# Minibinder substitutions against a Pseudoclavibacter 8-oxo-dGTP diphosphatase

A loop phenylalanine was the landmark of this site on the target, an 8-oxo-dGTP diphosphatase from an unclassified Pseudoclavibacter. Side chains from all three helices of the 65-residue starting minibinder gathered around it. The structures and binding effects described here all came from computational prediction, and none was measured.

Target sequence: MSKVITVVGAAIVHKGRILCAQRGPGRALEGKWEFPGGKIEAGETGAEALVREIHEELRCSIQVGSRIETTTYEYDFGTIQLTTYYAVLTDGHPTLTEHSHLTWFGQDQLADLDWAPADIPAAKALQQADLHEIEARLQAGAAASADNDD

Starting binder: EENEEEESEEDRADKAEMRRLIDKFEDGETLSDEEKERMGELYEKFMRLYPEETQIIFDALFGRR

The predicted pose of the binder on its target:
Amino acid sequence: MSKVITVVGAAIVHKGRILCAQRGPGRALEGKWEFPGGKIEAGETGAEALVREIHEELRCSIQVGSRIETTTYEYDFGTIQLTTYYAVLTDGHPTLTEHSHLTWFGQDQLADLDWAPADIPAAKALQQADLHEIEARLQAGAAASADNDD
Amino acid sequence: EENEEEESEEDRADKAEMRRLIDKFEDGETLSDEEKERMGELYEKFMRLYPEETQIIFDALFGRR
Repeated sequence: MSKVITVVGAAIVHKGRILCAQRGPGRALEGKWEFPGGKIEAGETGAEALVREIHEELRCSIQVGSRIETTTYEYDFGTIQLTTYYAVLTDGHPTLTEHSHLTWFGQDQLADLDWAPADIPAAKALQQADLHEIEARLQAGAAASADNDD
Repeated sequence: EENEEEESEEDRADKAEMRRLIDKFEDGETLSDEEKERMGELYEKFMRLYPEETQIIFDALFGRR
């Protein structure tokens, strides 16, 4: 039986916009847009993997929120399961390292992007989300944890 | 009359071997030098036959989205 390759992606929300990353030359799906992230490694939760991957790739810190979509693709050589989560910035700002472009897009711009196939369901869900409410709740949760006086 | 390429018994065996090597890698086991070389040969073959799937799977395997 094929192993499931588990990957995660972050839809980082800031001021009602979403950070989207364009895949670089020499990689699968060059020029397609994706939510940045990567493979879950042994011993990690999806949220832990996202915090690590975003720090490595974008040099910033995030608070991971609720799940947006989980999509499973079965191929001859294996099965990929991608889970995409809401996230907000808690420290720093995204810095381009490995992607060709990083761009903050408005919710109404998402349908115009040429998405990697695995990212399409999350991109579609985001078009209908209340991004300002999600961002506010997630930022409030992050602040409450940091300010816990117990 | 150009035939749709029928998957040969050899192609099926090669796919099964690739899947076994991928599963071994995902289990955290060390591939031998022979297994690494064989995986490379199969990668080149399947990049010709099934380029999109092969590239997608290998990007995911090595931690890239």

Binder helix 1 ran from that phenylalanine, F77, to the target's N-terminus. Helix 3 lay against target Y75, I80 and the R27 to L29 loop, and the binder's tail reached target E34 and D119. Each variant was made from the baseline, meaning the best binder up to that point, and compared with it.

1. K15E, D23S and R65H changed three charged binder residues. K15 had formed a salt bridge with target D76, D23 had hydrogen-bonded to the target's K3 backbone, and R65 had paired with target E34 and D119. All told, the variant was predicted to bind more weakly. It could not be placed reliably, but facing D76 with another acid and removing the arginine were both plausible costs.

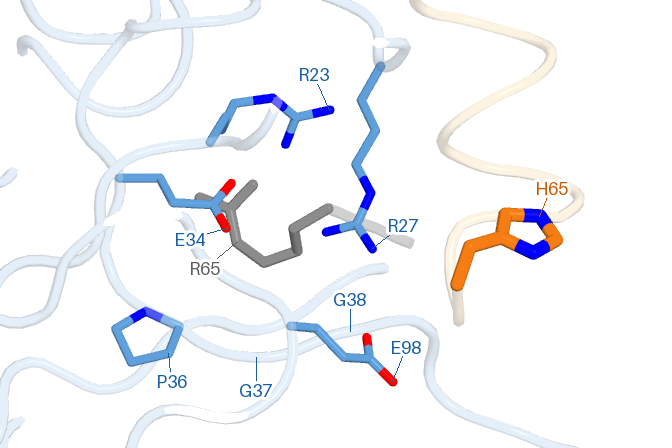
R65H laid onto the earlier pose near target R23, E34 and G37, with the old side chain gray, the new one orange and target residues blue. Dashes in these pictures mark polar contacts in a single prediction; the description keeps to bonds found in a majority of the models.

2. D23E lengthened the acid beside target S2 and K3, while I57L and L61F reshaped helix 3. I57 had rested on target Y75, F77, G78 and I80, and L61 on target I5. Introduced into the baseline, the set produced a predicted loss in binding. No dependable pose emerged. Since each substitution kept its residue's charge or hydrophobic character, shape may have been the problem.

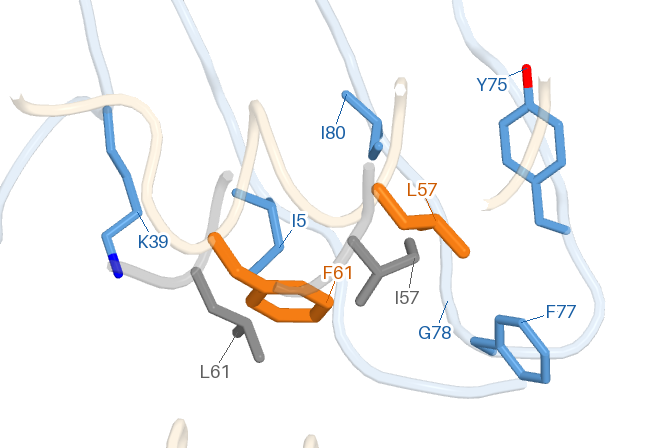
I57L and L61F with target I5, K39, Y75, F77 and I80.

3. T54Q and I57V both fell in helix 3, where T54 had grazed target F77 and I57 had covered the patch from target Y75 to I80. The variant was annotated as strongly affinity-lowering in the prediction. Its placement was uncertain. Valine may have underfilled the patch, or the longer glutamine may have crowded F77.

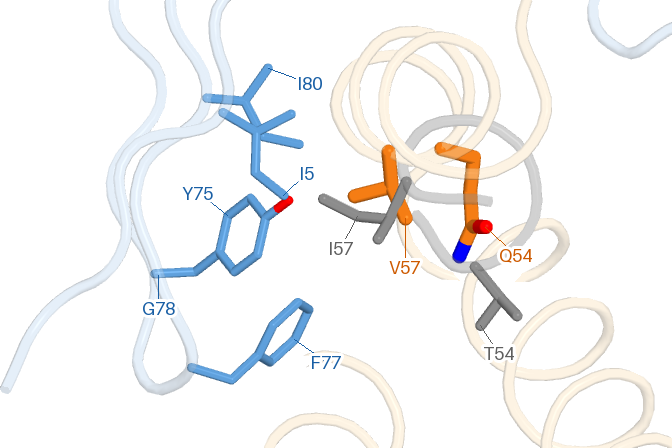
I57V and T54Q with target I5, Y75, F77 and I80.

4. K15S, A60V and R65Y replaced the lysine paired with target D76, the alanine against target I80, and the arginine between target E34 and D119. Overall, this variant was expected to bind more weakly. There was no trustworthy pose to inspect, though neither serine nor tyrosine could have supplied the positive charge those salt bridges needed.

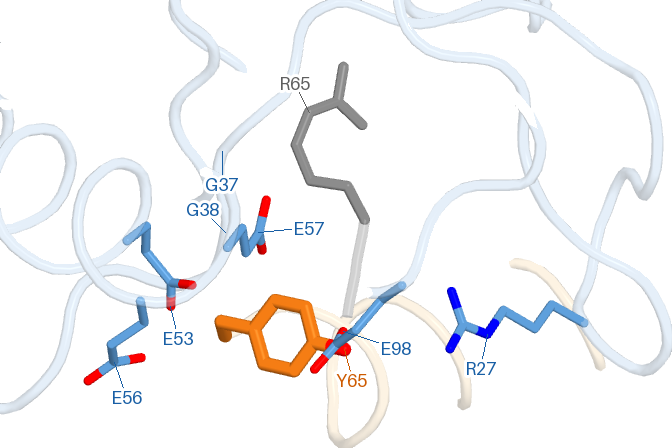
R65Y laid onto the earlier pose near target R27, G37, G38 and E98.

5. R19Y, E26M and D59W traded charges for large neutral side chains. R19 had touched target S2 and F77, while E26 and D59 had formed salt bridges with target K39 and R23, respectively. Together they produced a computed loss in binding. The binding mode was unresolved, but a bulky tryptophan may have been a poor replacement for an acid beside the target's arginines.

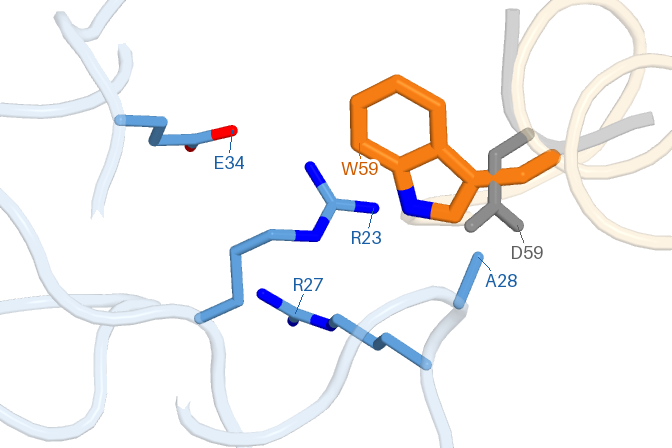
D59W laid onto the earlier pose near target R23, R27, A28 and E34.

6. E53W and I56Y put aromatic rings on helix 3. Binder E53 had hydrogen-bonded to the backbone of target D76 and F77, and I56 had nestled against target L29 and Y75. The pair was predicted to be affinity-lowering. Crowding around Y75 was a possible cause, with no firm pose to confirm it.

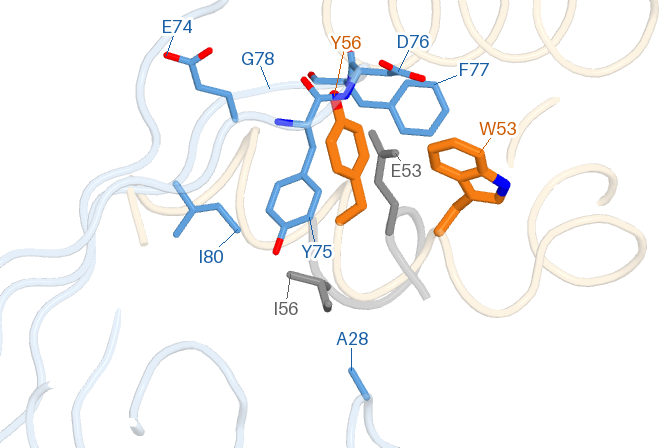
I56Y and E53W laid onto the earlier pose near target A28, Y75, D76 and F77.

7. K15I, I57H and R65G altered the binder's partners for target D76, the target's Y75 and F77 patch, and target E34 and D119, respectively. On balance, the variant was modelled as binding more weakly, and the starting design remained the baseline. Its contacts could not be established. A polar ring on a hydrophobic patch and the removal of two positive charges could each have contributed.

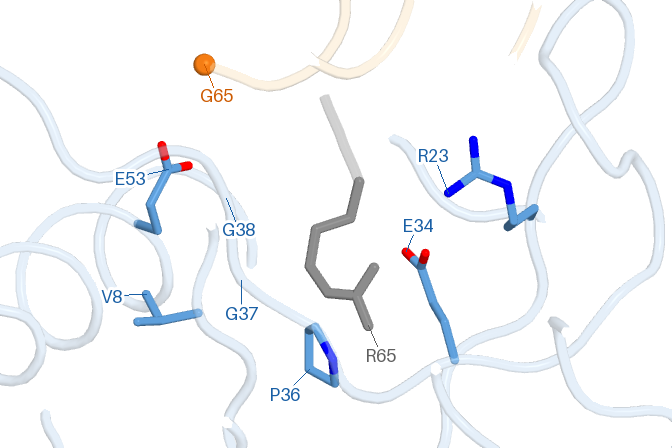
R65G laid onto the earlier pose near target R23, E34, G37 and G38.

8. E53N and Q55K made helix 3 less negative. Binder E53 had bonded to the target's D76 and F77 backbone while holding its charge close to that of D76, and Q55 had leaned on target R27 and A28. Introduced into the baseline, the pair produced a predicted gain in binding and was carried forward. N53 kept only the contact with target Y75, while K55 added a hydrogen bond to the target's G26 backbone. That bond and relief of the repulsion may have outweighed several lost contacts, including the salt bridge from binder D59 to target R23.

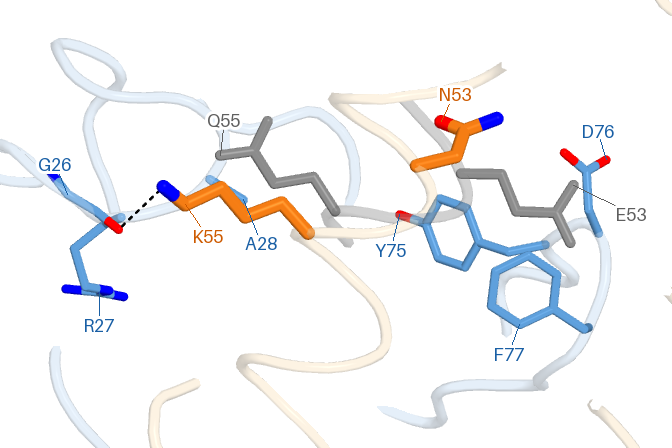
Q55K and E53N with target G26, R27, A28, Y75 and D76.

9. E1S, E26M and I57F came together. Binder E1 had made no lasting contact, E26 had touched target K3 and paired with K39, and I57 in this baseline had reached only target Y75 and F77. The variant was annotated as affinity-enhancing in the prediction and became the baseline. M26 lay on target K3 and I5, and F57 spanned target I5, Y75, F77, G78 and I80. Fuller hydrophobic coverage was the likely reason, although no substitution was tested alone.

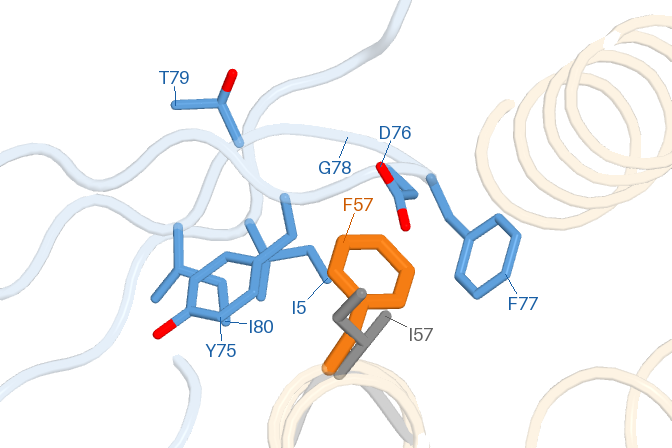
I57F with target I5, Y75, F77, G78 and I80.

10. R19F, D23N and I56L replaced an arginine bonded to the target's D76 backbone, an aspartate against target K3, and an isoleucine touching target A28, L29 and Y75. All told, the variant was predicted to bind far more weakly. F19 met target M1, S2 and F77, and N23 bonded to the M1 backbone. However, the bond to D76 was gone and L56 no longer reached Y75, suggesting that new contacts at the target's N-terminus could not compensate for a looser hold on Y75 and D76.

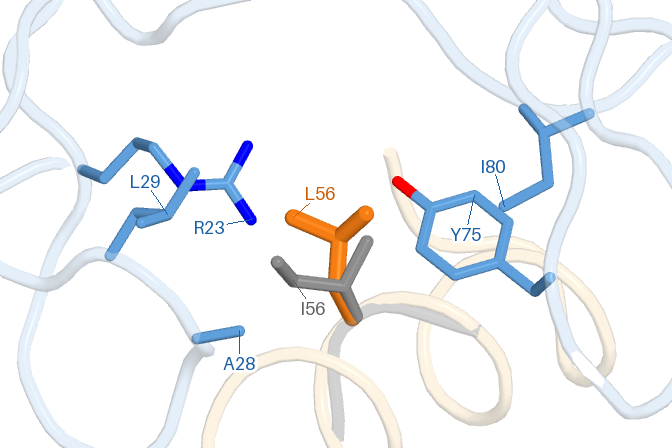
I56L with target A28, L29, Y75 and I80.

11. Y50N and D59E changed a loop tyrosine that had brushed target D76 and a helix 3 aspartate bonded to the target's A28 backbone. Added to the baseline, they produced a computed gain in binding, and both were kept. N50 hydrogen-bonded to D76, and binder N53 also engaged that residue. E59 retained the A28 bond and formed salt bridges with target R23 and R27, probably thanks to its extra methylene. Either site could have supplied the gain.

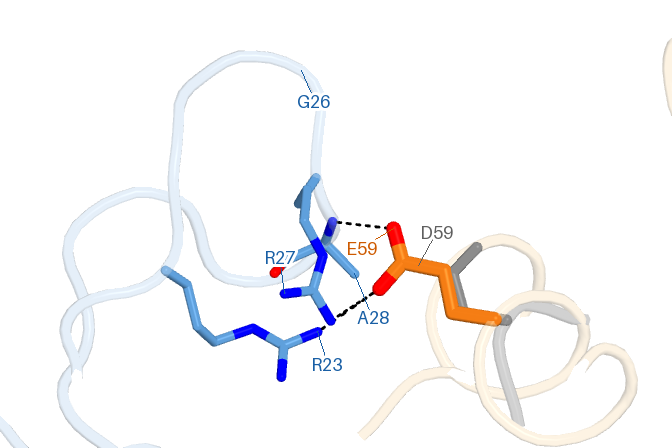
D59E with target R23, G26, R27 and A28.

12. D11V, D23Q and D27N removed three acids from helix 1. D11 had lacked a stable target contact, D23 had bonded to the target's K3 backbone, and D27 had formed a salt bridge with K3. The set was predicted to be affinity-enhancing and entered the baseline. Q23 kept the backbone bond and touched target S2, while binder M26 gained a backbone hydrogen bond to K3. N27 only skimmed K3, and V11 stayed out of the interface. A closer fit along the target's N-terminus may have been worth more than the salt bridge.

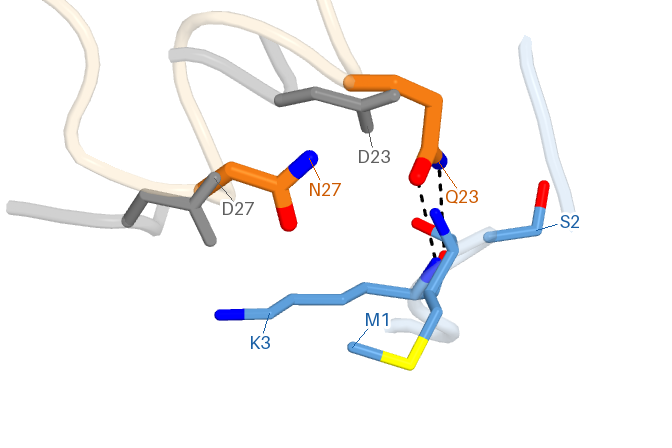
D23Q and D27N with target M1, S2 and K3.

13. E59I and A60I replaced the glutamate paired with target R23 and R27 and the alanine tucked against target I5 and I80. Taken together, they were expected to weaken binding greatly. I59 touched target A28 and L29, without the salt bridges or backbone bond, and I60 met target Y75 and I80. Binder M26 also lost its hold on target K3. Losing the charge probably hurt, and extra bulk at position 60 may have shifted the binder.

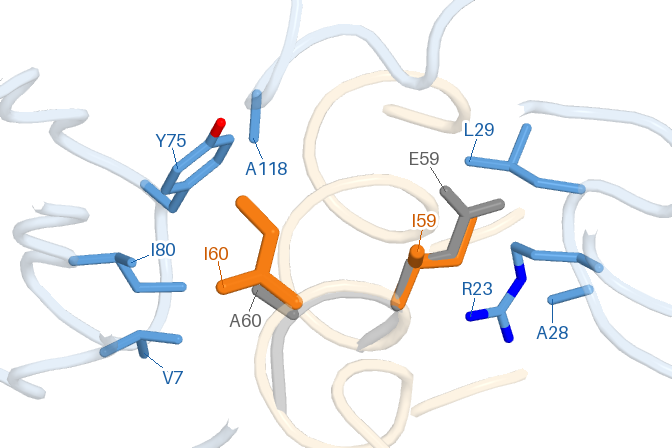
E59I and A60I near target R23, A28, L29, Y75 and I80, with the old binder laid onto the new pose.

14. K15I and G63P changed the lysine paired with target D76 and a tail glycine lying lightly against target G38, K39, E41 and E53. Introduced into the baseline, they produced a modelled loss in binding. I15 still touched D76 but without the salt bridge, P63 met target K39, and binder E59 lost its pairing with target R27. The missing charge pairs or a stiffened tail could have accounted for this.

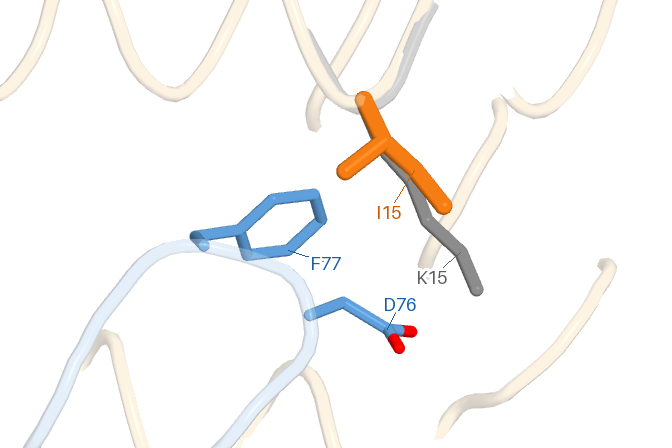
K15I with target D76 and F77.

15. I22L, E52D and R65H were combined. I22 had rested on target F77, E52 had bonded to the target's L29 backbone, and R65 had paired with target E34 and D119 while bonding to the F35 backbone. The prediction marked the variant as affinity-lowering. L22 preserved the F77 contact, but neither D52 nor H65 held the target consistently. Both were probably too short, and histidine also lacked arginine's dependable charge.

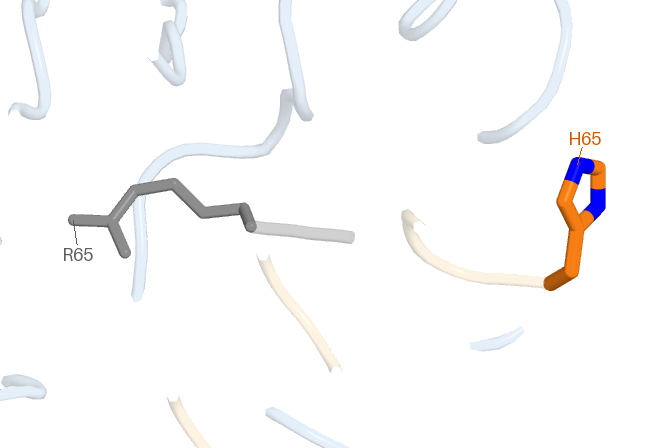
R65H with the old binder laid onto the new pose and no target residue near enough to draw.

16. F58Y, E59Y and G63K altered the end of helix 3 and the tail. F58 had touched target F77, E59 had bridged target R23 and R27, and G63 had sat near target K39. All told, the variant was computed to bind much more weakly. No reliable pose was found. Removing the acid at position 59 was a plausible cause, as in variant 13, but the added hydroxyl or a lysine near K39 could also have interfered.

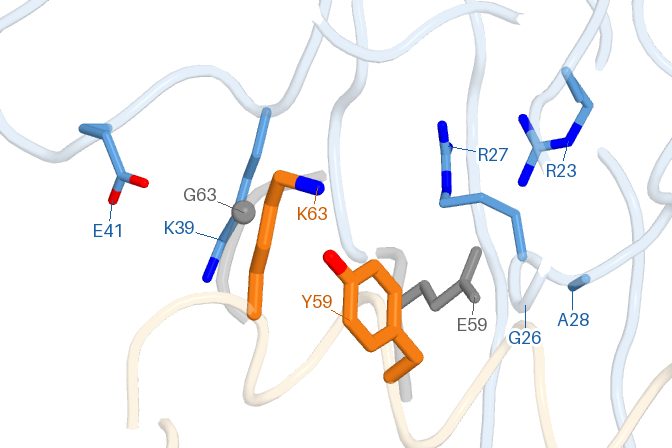
G63K and E59Y laid onto the earlier pose near target R23, R27, K39 and E41.

17. N53L, I56D and R65Y replaced an asparagine bonded to the target's D76 backbone, the isoleucine on target A28, L29 and Y75, and the arginine at target E34 and D119. In the baseline, they produced a large predicted loss in binding. D56 gained a salt bridge to target R23 and a hydrogen bond to Y75, but binder E59 lost its own bridge to R23. L53 scarcely reached Y75, Y65 found no lasting partner, and binder N50 let go of D76. The new polar contacts apparently fell well short of replacing the old ones.

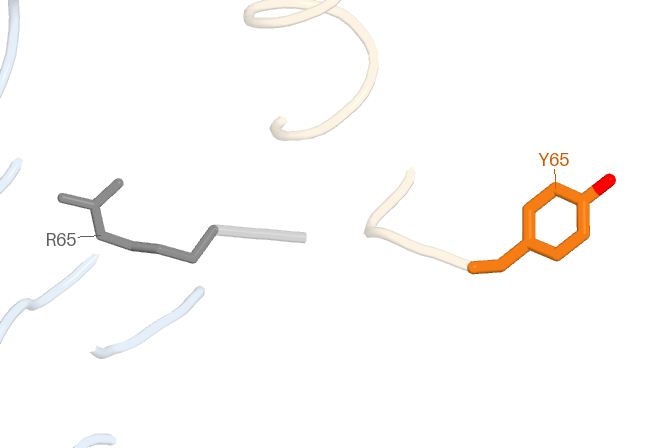
R65Y with the old binder laid onto the new pose and no target residue within drawing range.

18. M18L, I56V and F57L exchanged hydrophobic residues. M18 had touched target F77, I56 had met target A28, L29 and Y75, and F57 had spread across target I5, Y75, F77, G78 and I80. The variant was predicted to be strongly affinity-lowering. L18 and V56 kept the same partners, but L57 lost Y75 and binder F58 came away from F77. Looser packing was a reasonable inference, though these modest contact changes did not fully explain so large a drop.

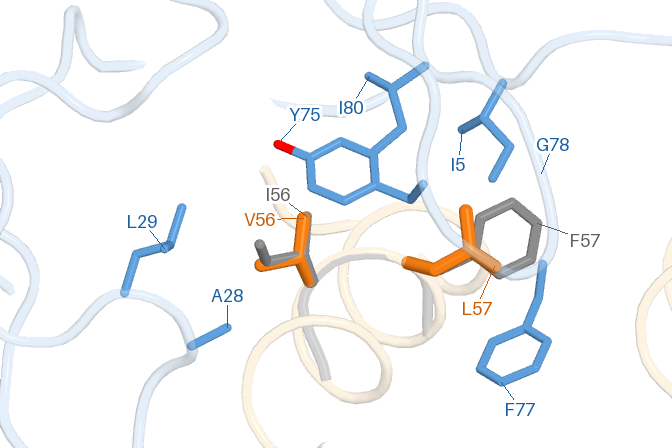
F57L and I56V with target I5, L29, Y75, F77 and I80.

The best design was variant 12, which was predicted to bind far more strongly than the start. It carried E1S, D11V, D23Q, E26M, D27N, Y50N, E53N, Q55K, I57F and D59E.

Final binder: SENEEEESEEVRADKAEMRRLIQKFMNGETLSDEEKERMGELYEKFMRLNPENTKIFFEALFGRR

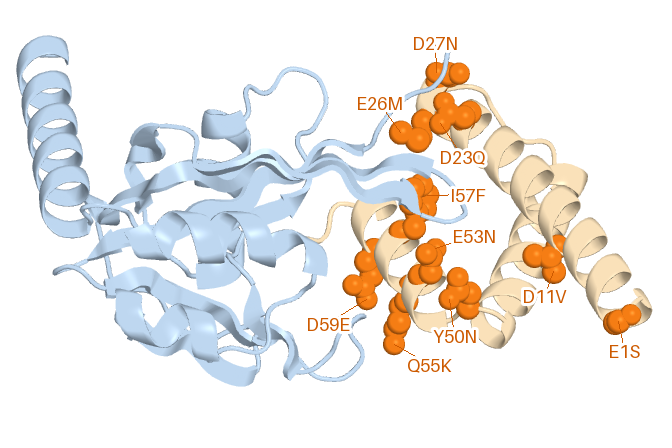
The whole final complex, with the target pale blue, the binder pale orange and the side chains that differ from the start as orange spheres.

The predictions favored a closely fitted hydrophobic center. Binder F57 covered target I5, Y75, F77 and I80, flanked by isoleucine at 56, a small alanine at 60, and M26 and L61 on target I5. Binder M18, I22, F46 and F58 surrounded target F77.

Around that center, they favored complementary charges with enough reach: binder K15 for target D76, E59 for target R23 and R27, and R65 for target E34 and D119. Hydrogen bonds completed the rim, from binder R19, N50 and N53 to target D76, and from binder Q23, E52 and K55 to the target backbone at K3, L29 and G26.

The predictions argued against an acid at binder position 53, smaller or polar residues at 57, extra bulk at 60, and replacing I56 or removing the charges at 15, 59 and 65. Because every variant combined substitutions, these preferences were inferred from patterns across variants and their modelled contacts.